# Shaping a minibinder against a Chroococcidiopsis zinc finger protein

Our starting design is a 63-residue minibinder with three helices, set against a zinc finger Ogr/Delta-type domain-containing protein from Chroococcidiopsis. Every structure and binding outcome here is computed, not measured.

Target sequence: MKQLFSSMTCCPYCGSPITLASAENIYGRKGFGRVWICTKYPDCDAYVGAHQNGSPKGSLANRQLREWRQAAHAAFDPVWQSGKMTRNAAYKWLSQQLGISKSQTHIAMFDLDRCRAVVELMQSYEKNEL

Starting design: QSAAFRRMKRLIVNFAKRKERQNKEDPILAKYIVIIAAAVLRKAAKGEYTEKDVYYSLVFGGD

The two are predicted to dock like this:
């Protein structure tokens, strides 16, 4: 749990410091909580949402990685949101398909390659569900 | 349809158009942009999402 912030001391894209800031820096509107964000934003557009206690929800991500994480969630989440499996069982299944441990199976921590693998896996899974 | 729903629909459509332009060269991602937009639109149509929920889902969807 707390191990996530030790990997976020600097921005993984440009090496600049990161900071906890209001999400209004991204939306221009209050009420969306806080983010961990690269201090060179928007020239370096890396950020990740923060929990209410300030801990990061995942690793810092640029626009491309954020979009792929959204795609991975959109592809995968219906497996457990549909009631087909419990969430815990769905994540165990996903970890086995990806060849990683269940503790490593957090889409908010995935790099581009892993997000693409989720999307491709789920496209194949959807075809078999005809 | 309510005025709130029409505003939410406009936000969702504008999001999808922007993301499609930004990702023209990636047909897999383009597919999931449409899927995300449709899912958010369905929740808005059912009254399950406020305008704030739509904004959050479109920017932070998937956390």

The binder's first helix brings K19, Q22 and N23 to the target's charged R63 and E67. Its second lays I28, L29, Y32 and I36 along the target helix that includes E67, W68 and A74. Its third reaches a patch rich in aromatic rings, where binder F60 meets target Y27, V35, Y47 and G49. Each trial edits the parent, meaning the best binder so far.

## Trial 1: N23Y

Which tag fits the N23Y variant: better, worse or tie?

Result: Worse, by prediction, so the parent stays. In the first helix, binder N23 hydrogen-bonds to target E67. Tyrosine may be too bulky to take over that role, but the variant cannot be placed reliably, so its contacts are unknown.

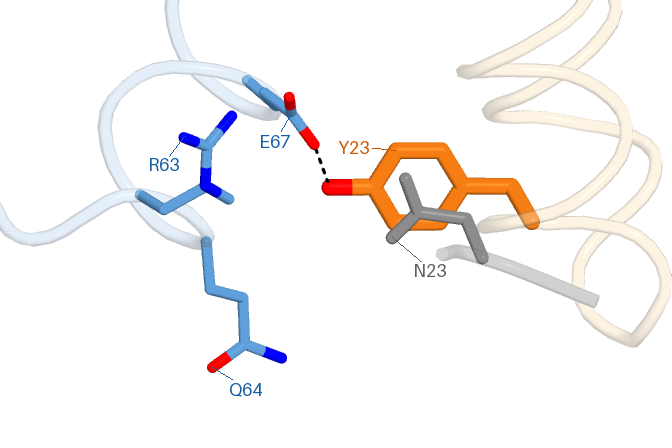
N23Y, with the old side chain in gray, the new one in orange, and target R63, Q64 and E67 in blue. Each close-up shows one of several predicted models, with close polar atoms joined by dashes; the text goes by what most predictions agree on, which may be fewer bonds.

## Trial 2: Y32H

Does the Y32H variant still hold onto the target as well as before?

Result: No, it is predicted to hold on far less well, and is dropped. Binder Y32, in the second helix, covers target A71, A74, A75 and V119. The smaller, more polar histidine ring may suit this nonpolar surface poorly, though there is no dependable structure to confirm it.

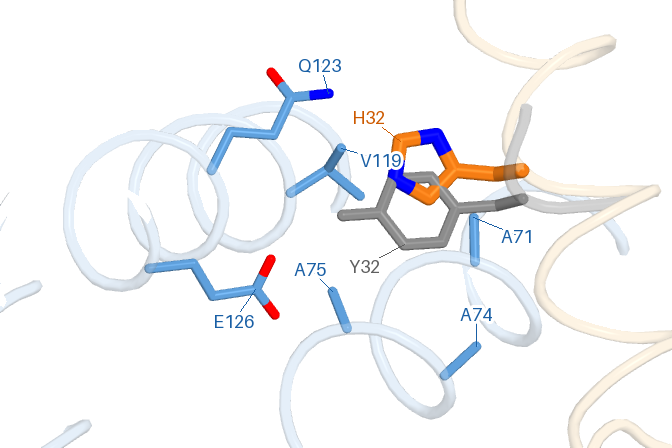
Y32H beside target A71, A74, A75, V119, Q123 and E126.

## Trial 3: Y55E

Would the Y55E variant bind the target more weakly than the parent, or more strongly?

Result: More strongly, the prediction says, and E55 is carried forward. The third-helix tyrosine rests against target R29 and F32. Glutamate keeps the F32 contact, forms a salt bridge with R29, and both touches and hydrogen-bonds to target Y27. The charge pairing plausibly outweighs a lost backbone hydrogen bond from binder L58 to target Q70.

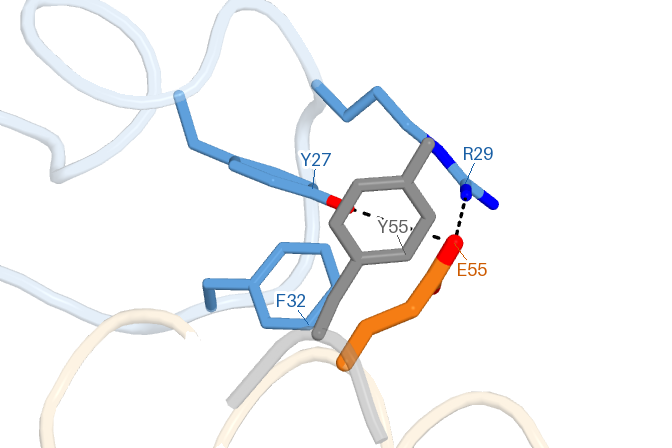
Y55E with target Y27, R29 and F32.

## Trial 4: D63Q

Does D63Q improve complementarity at the interface?

Result: Yes, predicted binding improves, and Q63 joins the parent. At the binder's tail, aspartate hydrogen-bonds to target H73 and touches A108. Glutamine lies against target V48 and hydrogen-bonds to the backbone of G49. Its longer, neutral side chain can donate hydrogen bonds as well as accept them, which may suit this strand.

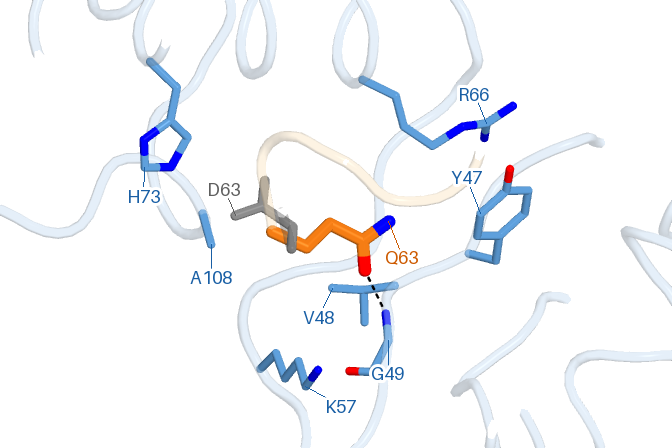
D63Q among target residues including V48, G49, H73 and A108.

## Trial 5: Y32I

Can you tell me whether binding gets worse or better with Y32I?

Result: Worse, as computed, so tyrosine stays. Isoleucine touches target W68 and A71 but gives up A74, A75 and V119. New contacts elsewhere, binder I36 with target A71 and the binder's L58 backbone with target Q70, apparently do not compensate. A side chain that branches next to the backbone may fit this helical site awkwardly.

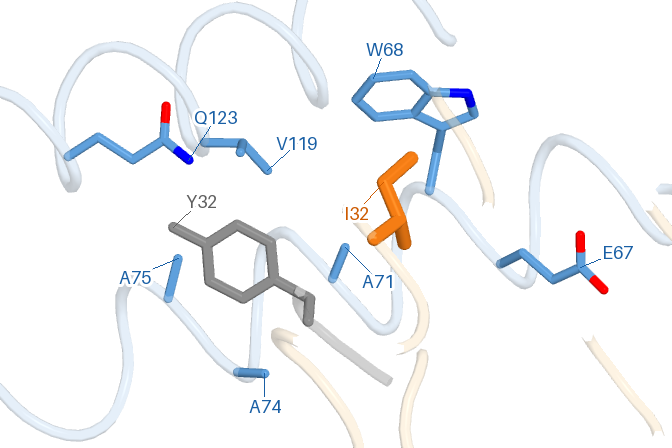
Y32I near target residues including W68, A71, A74, A75 and V119.

## Trial 6: N23H

How does the N23H variant compare with the parent in affinity?

Result: It matches the parent closely in predicted affinity, and N23 stays. Histidine preserves the hydrogen bond to target E67 and adds some packing against it. A compact polar group seems able to stand in for asparagine, with no evident reward for the extra contact.

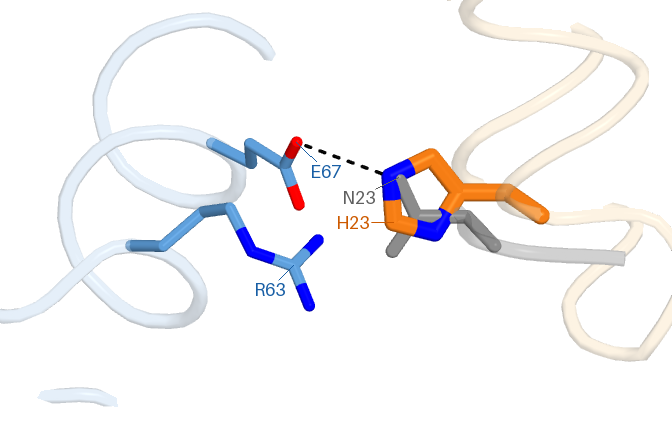
N23H with target R63 and E67.

## Trial 7: V59A

Better, worse or tie: how would you tag V59A?

Result: Worse in the prediction, so valine is retained. Both side chains reach target Y27 from the third helix, but alanine offers the ring less nonpolar surface. Binder E55 also loses its hold on Y27, although binder F60 gains contact there, and a backbone hydrogen bond to target Q70 shifts from binder S57 to L58. Thinner packing around Y27 is a likely cause.

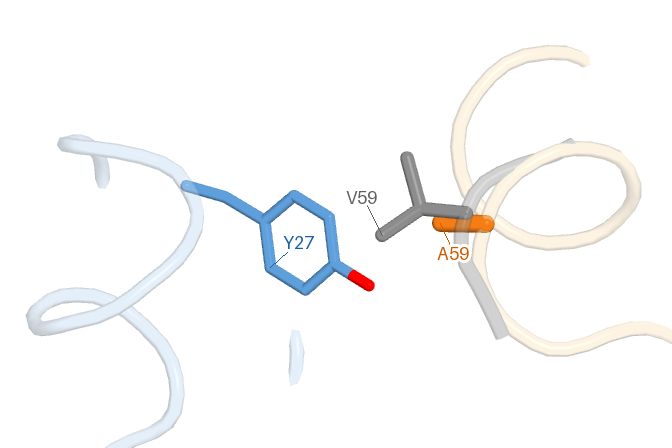
V59A beside target Y27.

## Trial 8: I33L

With I33L, does the binder hold on as well as before?

Result: Yes, and it is predicted to hold even better, so L33 is kept. Isoleucine at this second-helix position makes no lasting contact, whereas leucine reaches target E67. Leucine branches farther from the backbone and generally favors helices, and either property may help. The gain comes despite binder I28 leaving target W68 and binder E55 losing its hydrogen bond to target Y27. The backbone bond to target Q70 moves from binder S57 to G61.

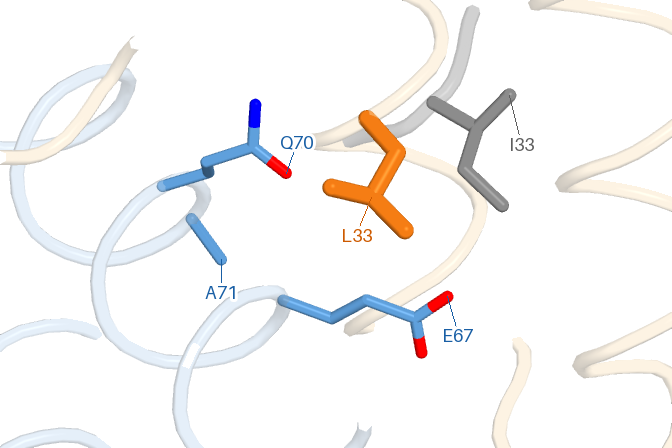
I33L with target E67, Q70 and A71.

## Trial 9: K19M

Would you expect weaker or stronger binding from K19M?

Result: Probably neither; predicted binding is roughly equal, and K19 stays. In the first helix, methionine trades lysine's salt bridge with target E67 for simple packing. Binder Y32 gains a hydrogen bond to target E126, while binder G61 loses its bond to target Q70. The salt bridge appears replaceable.

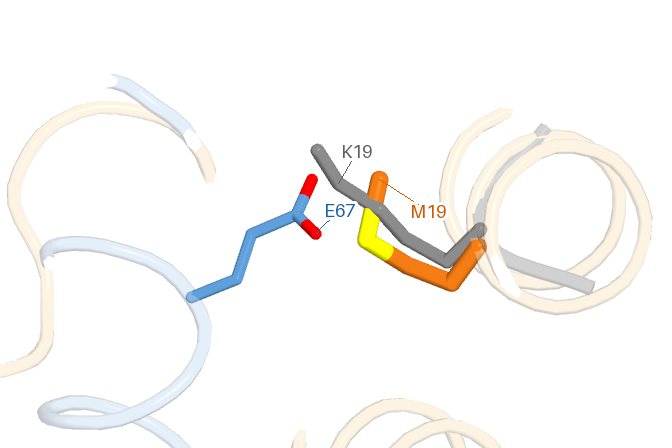
K19M beside target E67.

## Trial 10: N23M

Does N23M make the two surfaces a better match?

Result: No, modelled binding worsens sharply, and the edit is dropped. Methionine loses the hydrogen bond to target E67 and finds no stable contact, and a restored bond from binder E55 to target Y27 does not rescue it. With histidine tolerated and tyrosine disfavored, this position seems to need a compact hydrogen-bond donor.

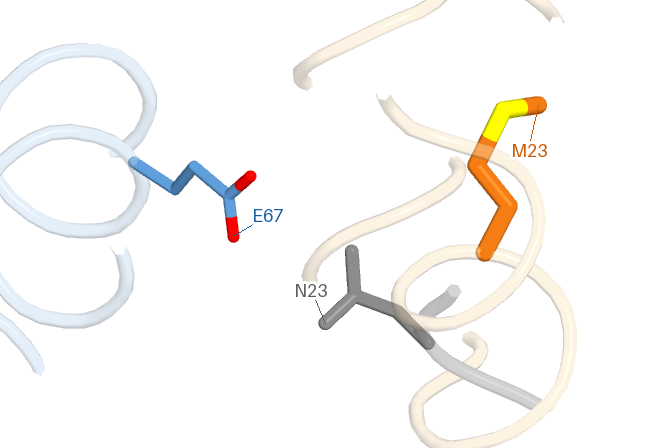
N23M with target E67.

## Trial 11: L29H

Can you say whether L29H makes binding worse or better?

Result: Far worse, by prediction, so leucine stays. From the second helix, binder L29 nestles against target E67 and W68, while histidine keeps no steady contact. Binder N23, Y32 and G61 also lose links to target E67, Q123 and Q70, respectively, though binder F60 gains target Y27. The leucine probably acts as a hydrophobic anchor that seats its neighbors.

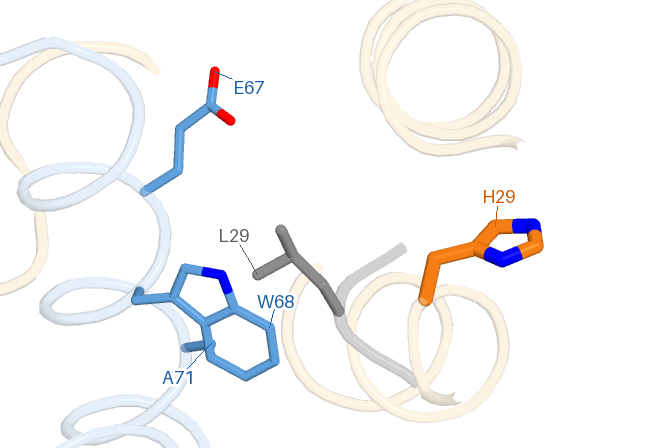
L29H near target E67, W68 and A71.

## Trial 12: I36Y

Take a moment: how does I36Y compare with the parent in affinity?

Result: It is predicted to outperform the parent by a wide margin, and takes its place. Both residues meet target Q70 and A74 from the second helix, so the partners alone do not explain the gain. The broad ring may cover them more fully and settle the interface: binder I35 now touches target A74, binder E55 regains its hydrogen bond to target Y27, and the backbone bond to target Q70 returns from binder G61 to S57.

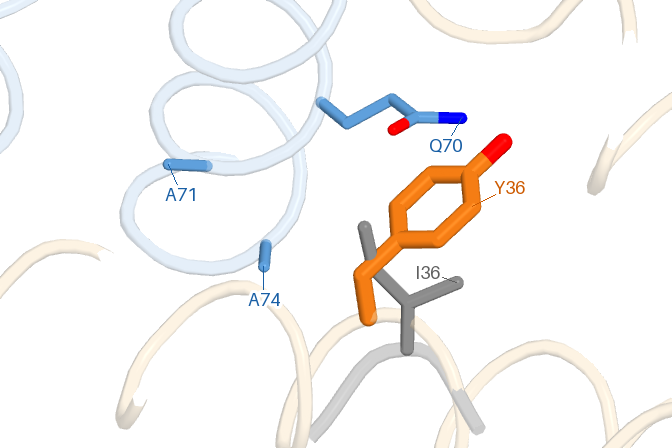
I36Y with target Q70, A71 and A74.

## Trial 13: V59M

What tag does V59M earn: better, worse or tie?

Result: A predicted tie, so valine stays. Methionine still leans on target Y27. The position loses its backbone hydrogen bond to target Y47, while binder G61 gains one to target Q70. Taken with alanine's result, this suggests that sufficient nonpolar bulk matters more here than exact shape.

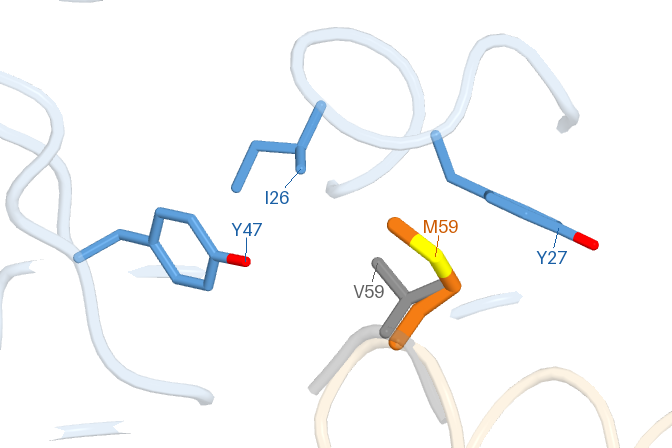
V59M near target I26, Y27 and Y47.

## Trial 14: Y32N

Does the Y32N variant keep the parent's grip on the target?

Result: Yes, it is predicted to hold about as well, though the parent keeps tyrosine. Asparagine touches only target A71, giving up A74, A75, V119 and Q123. The contacts do not explain the tie, which warns us against blaming lost coverage alone for the earlier results at this position.

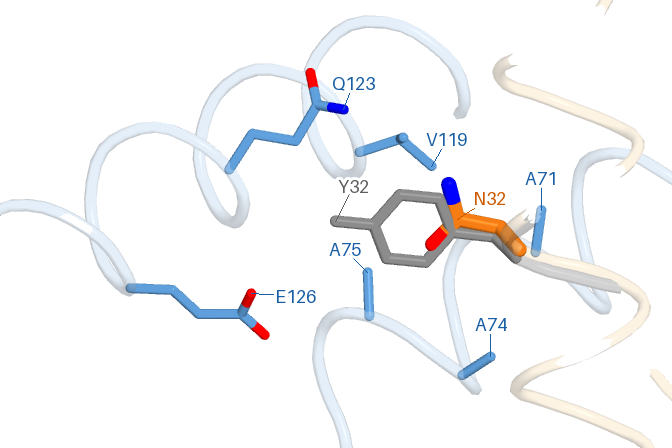
Y32N with target A71, A74, A75, V119, Q123 and E126.

## Trial 15: L33N

Would L33N weaken binding or strengthen it?

Result: Weaken it, according to the prediction, and leucine remains. Asparagine loses the packing against target E67 and only grazes Q70. Binder K19 stops packing against E67 too, and backbone bonds to target Q70 and Y47 disappear. Gains elsewhere, including a salt bridge from binder K31 to target E126, seem insufficient to replace the nonpolar side chain.

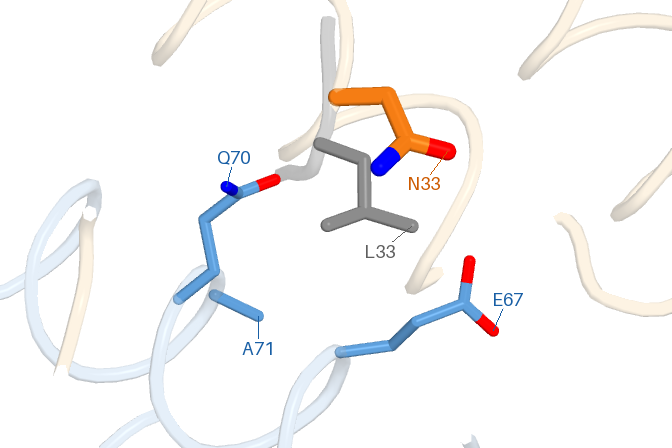
L33N beside target E67, Q70 and A71.

## Trial 16: L33R

Does L33R improve the fit to the target?

Result: No, computed binding worsens greatly, and the parent stands. Arginine could in principle pair with target E67, which leucine touches, yet it makes no persistent contact. The same K19 packing and backbone bonds are lost as with asparagine, although binder I28 regains target W68. The site appears to prefer nonpolar packing, even beside an acidic residue.

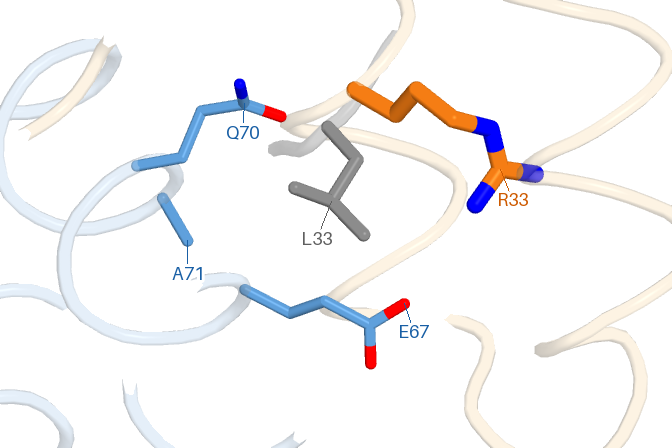
L33R near target E67, Q70 and A71.

## Trial 17: Y32V

Tell me, please, does binding get worse or better with Y32V?

Result: Worse, as modelled, so the edit is dropped. Of tyrosine's partners, valine keeps only target A71. Binder L33 gains target Q70 and A71, but binder I35 loses target A74. Since asparagine ties with equally little reach, the branching that valine shares with isoleucine may be the liability.

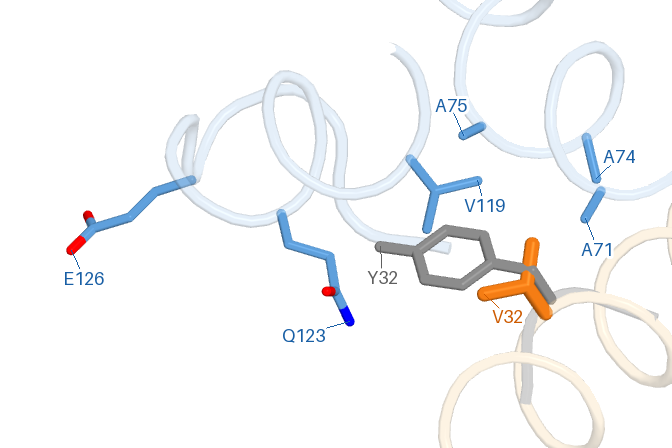
Y32V beside target A71, A74, A75, V119, Q123 and E126.

## Trial 18: Q22H

Where would you place the affinity of Q22H relative to the parent?

Result: It is predicted to match the parent closely, and Q22 stays. In the first helix, glutamine hydrogen-bonds to target R63, which histidine merely brushes. That bond may contribute little, or a new backbone bond from binder G61 to target Q70 may offset its loss.

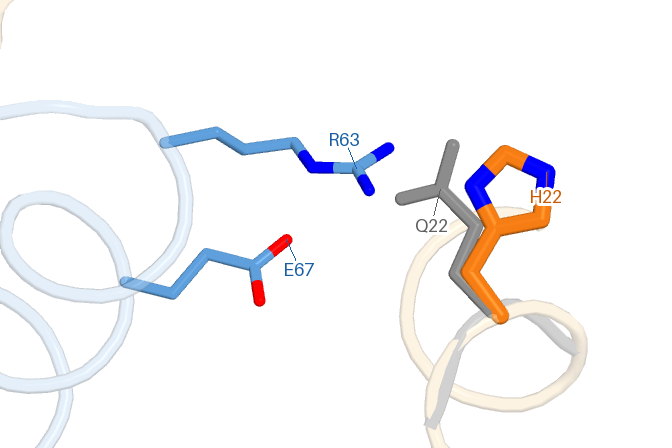
Q22H with target R63 and E67.

## What this target wants

The best design carries Y55E+D63Q+I33L+I36Y and is predicted to bind far better than the start, with a confidently modelled interface.

Final design: QSAAFRRMKRLIVNFAKRKERQNKEDPILAKYLVIYAAAVLRKAAKGEYTEKDVEYSLVFGGQ

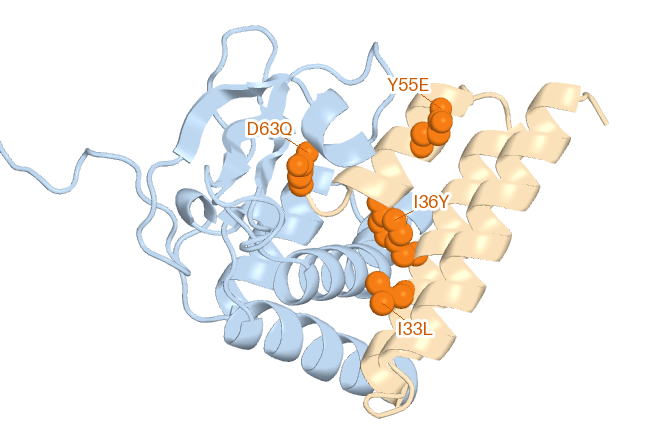
The final complex, with the target in pale blue, the binder in pale orange, and side chains that differ from the start as orange spheres.

Along the target helix bearing E67 and A74, the predictions favor leucines at binder positions 29 and 33 and tyrosine at 36. Binder position 32 does best with tyrosine or asparagine, and 23 with a compact hydrogen-bond donor for target E67. Binder positions 19 and 22 tolerate the replacements tried.

Around target Y27 and R29, they favor glutamate at binder position 55 and valine or methionine at 59. Binder F60 sits extensively against this patch, though no trial tests it. At the tail, glutamine is preferred to aspartate beside target V48 and G49.

In the binder, the predictions argue against histidine at 29 or 32, isoleucine or valine at 32, asparagine or arginine at 33, methionine or tyrosine at 23, and shrinking 59 to alanine.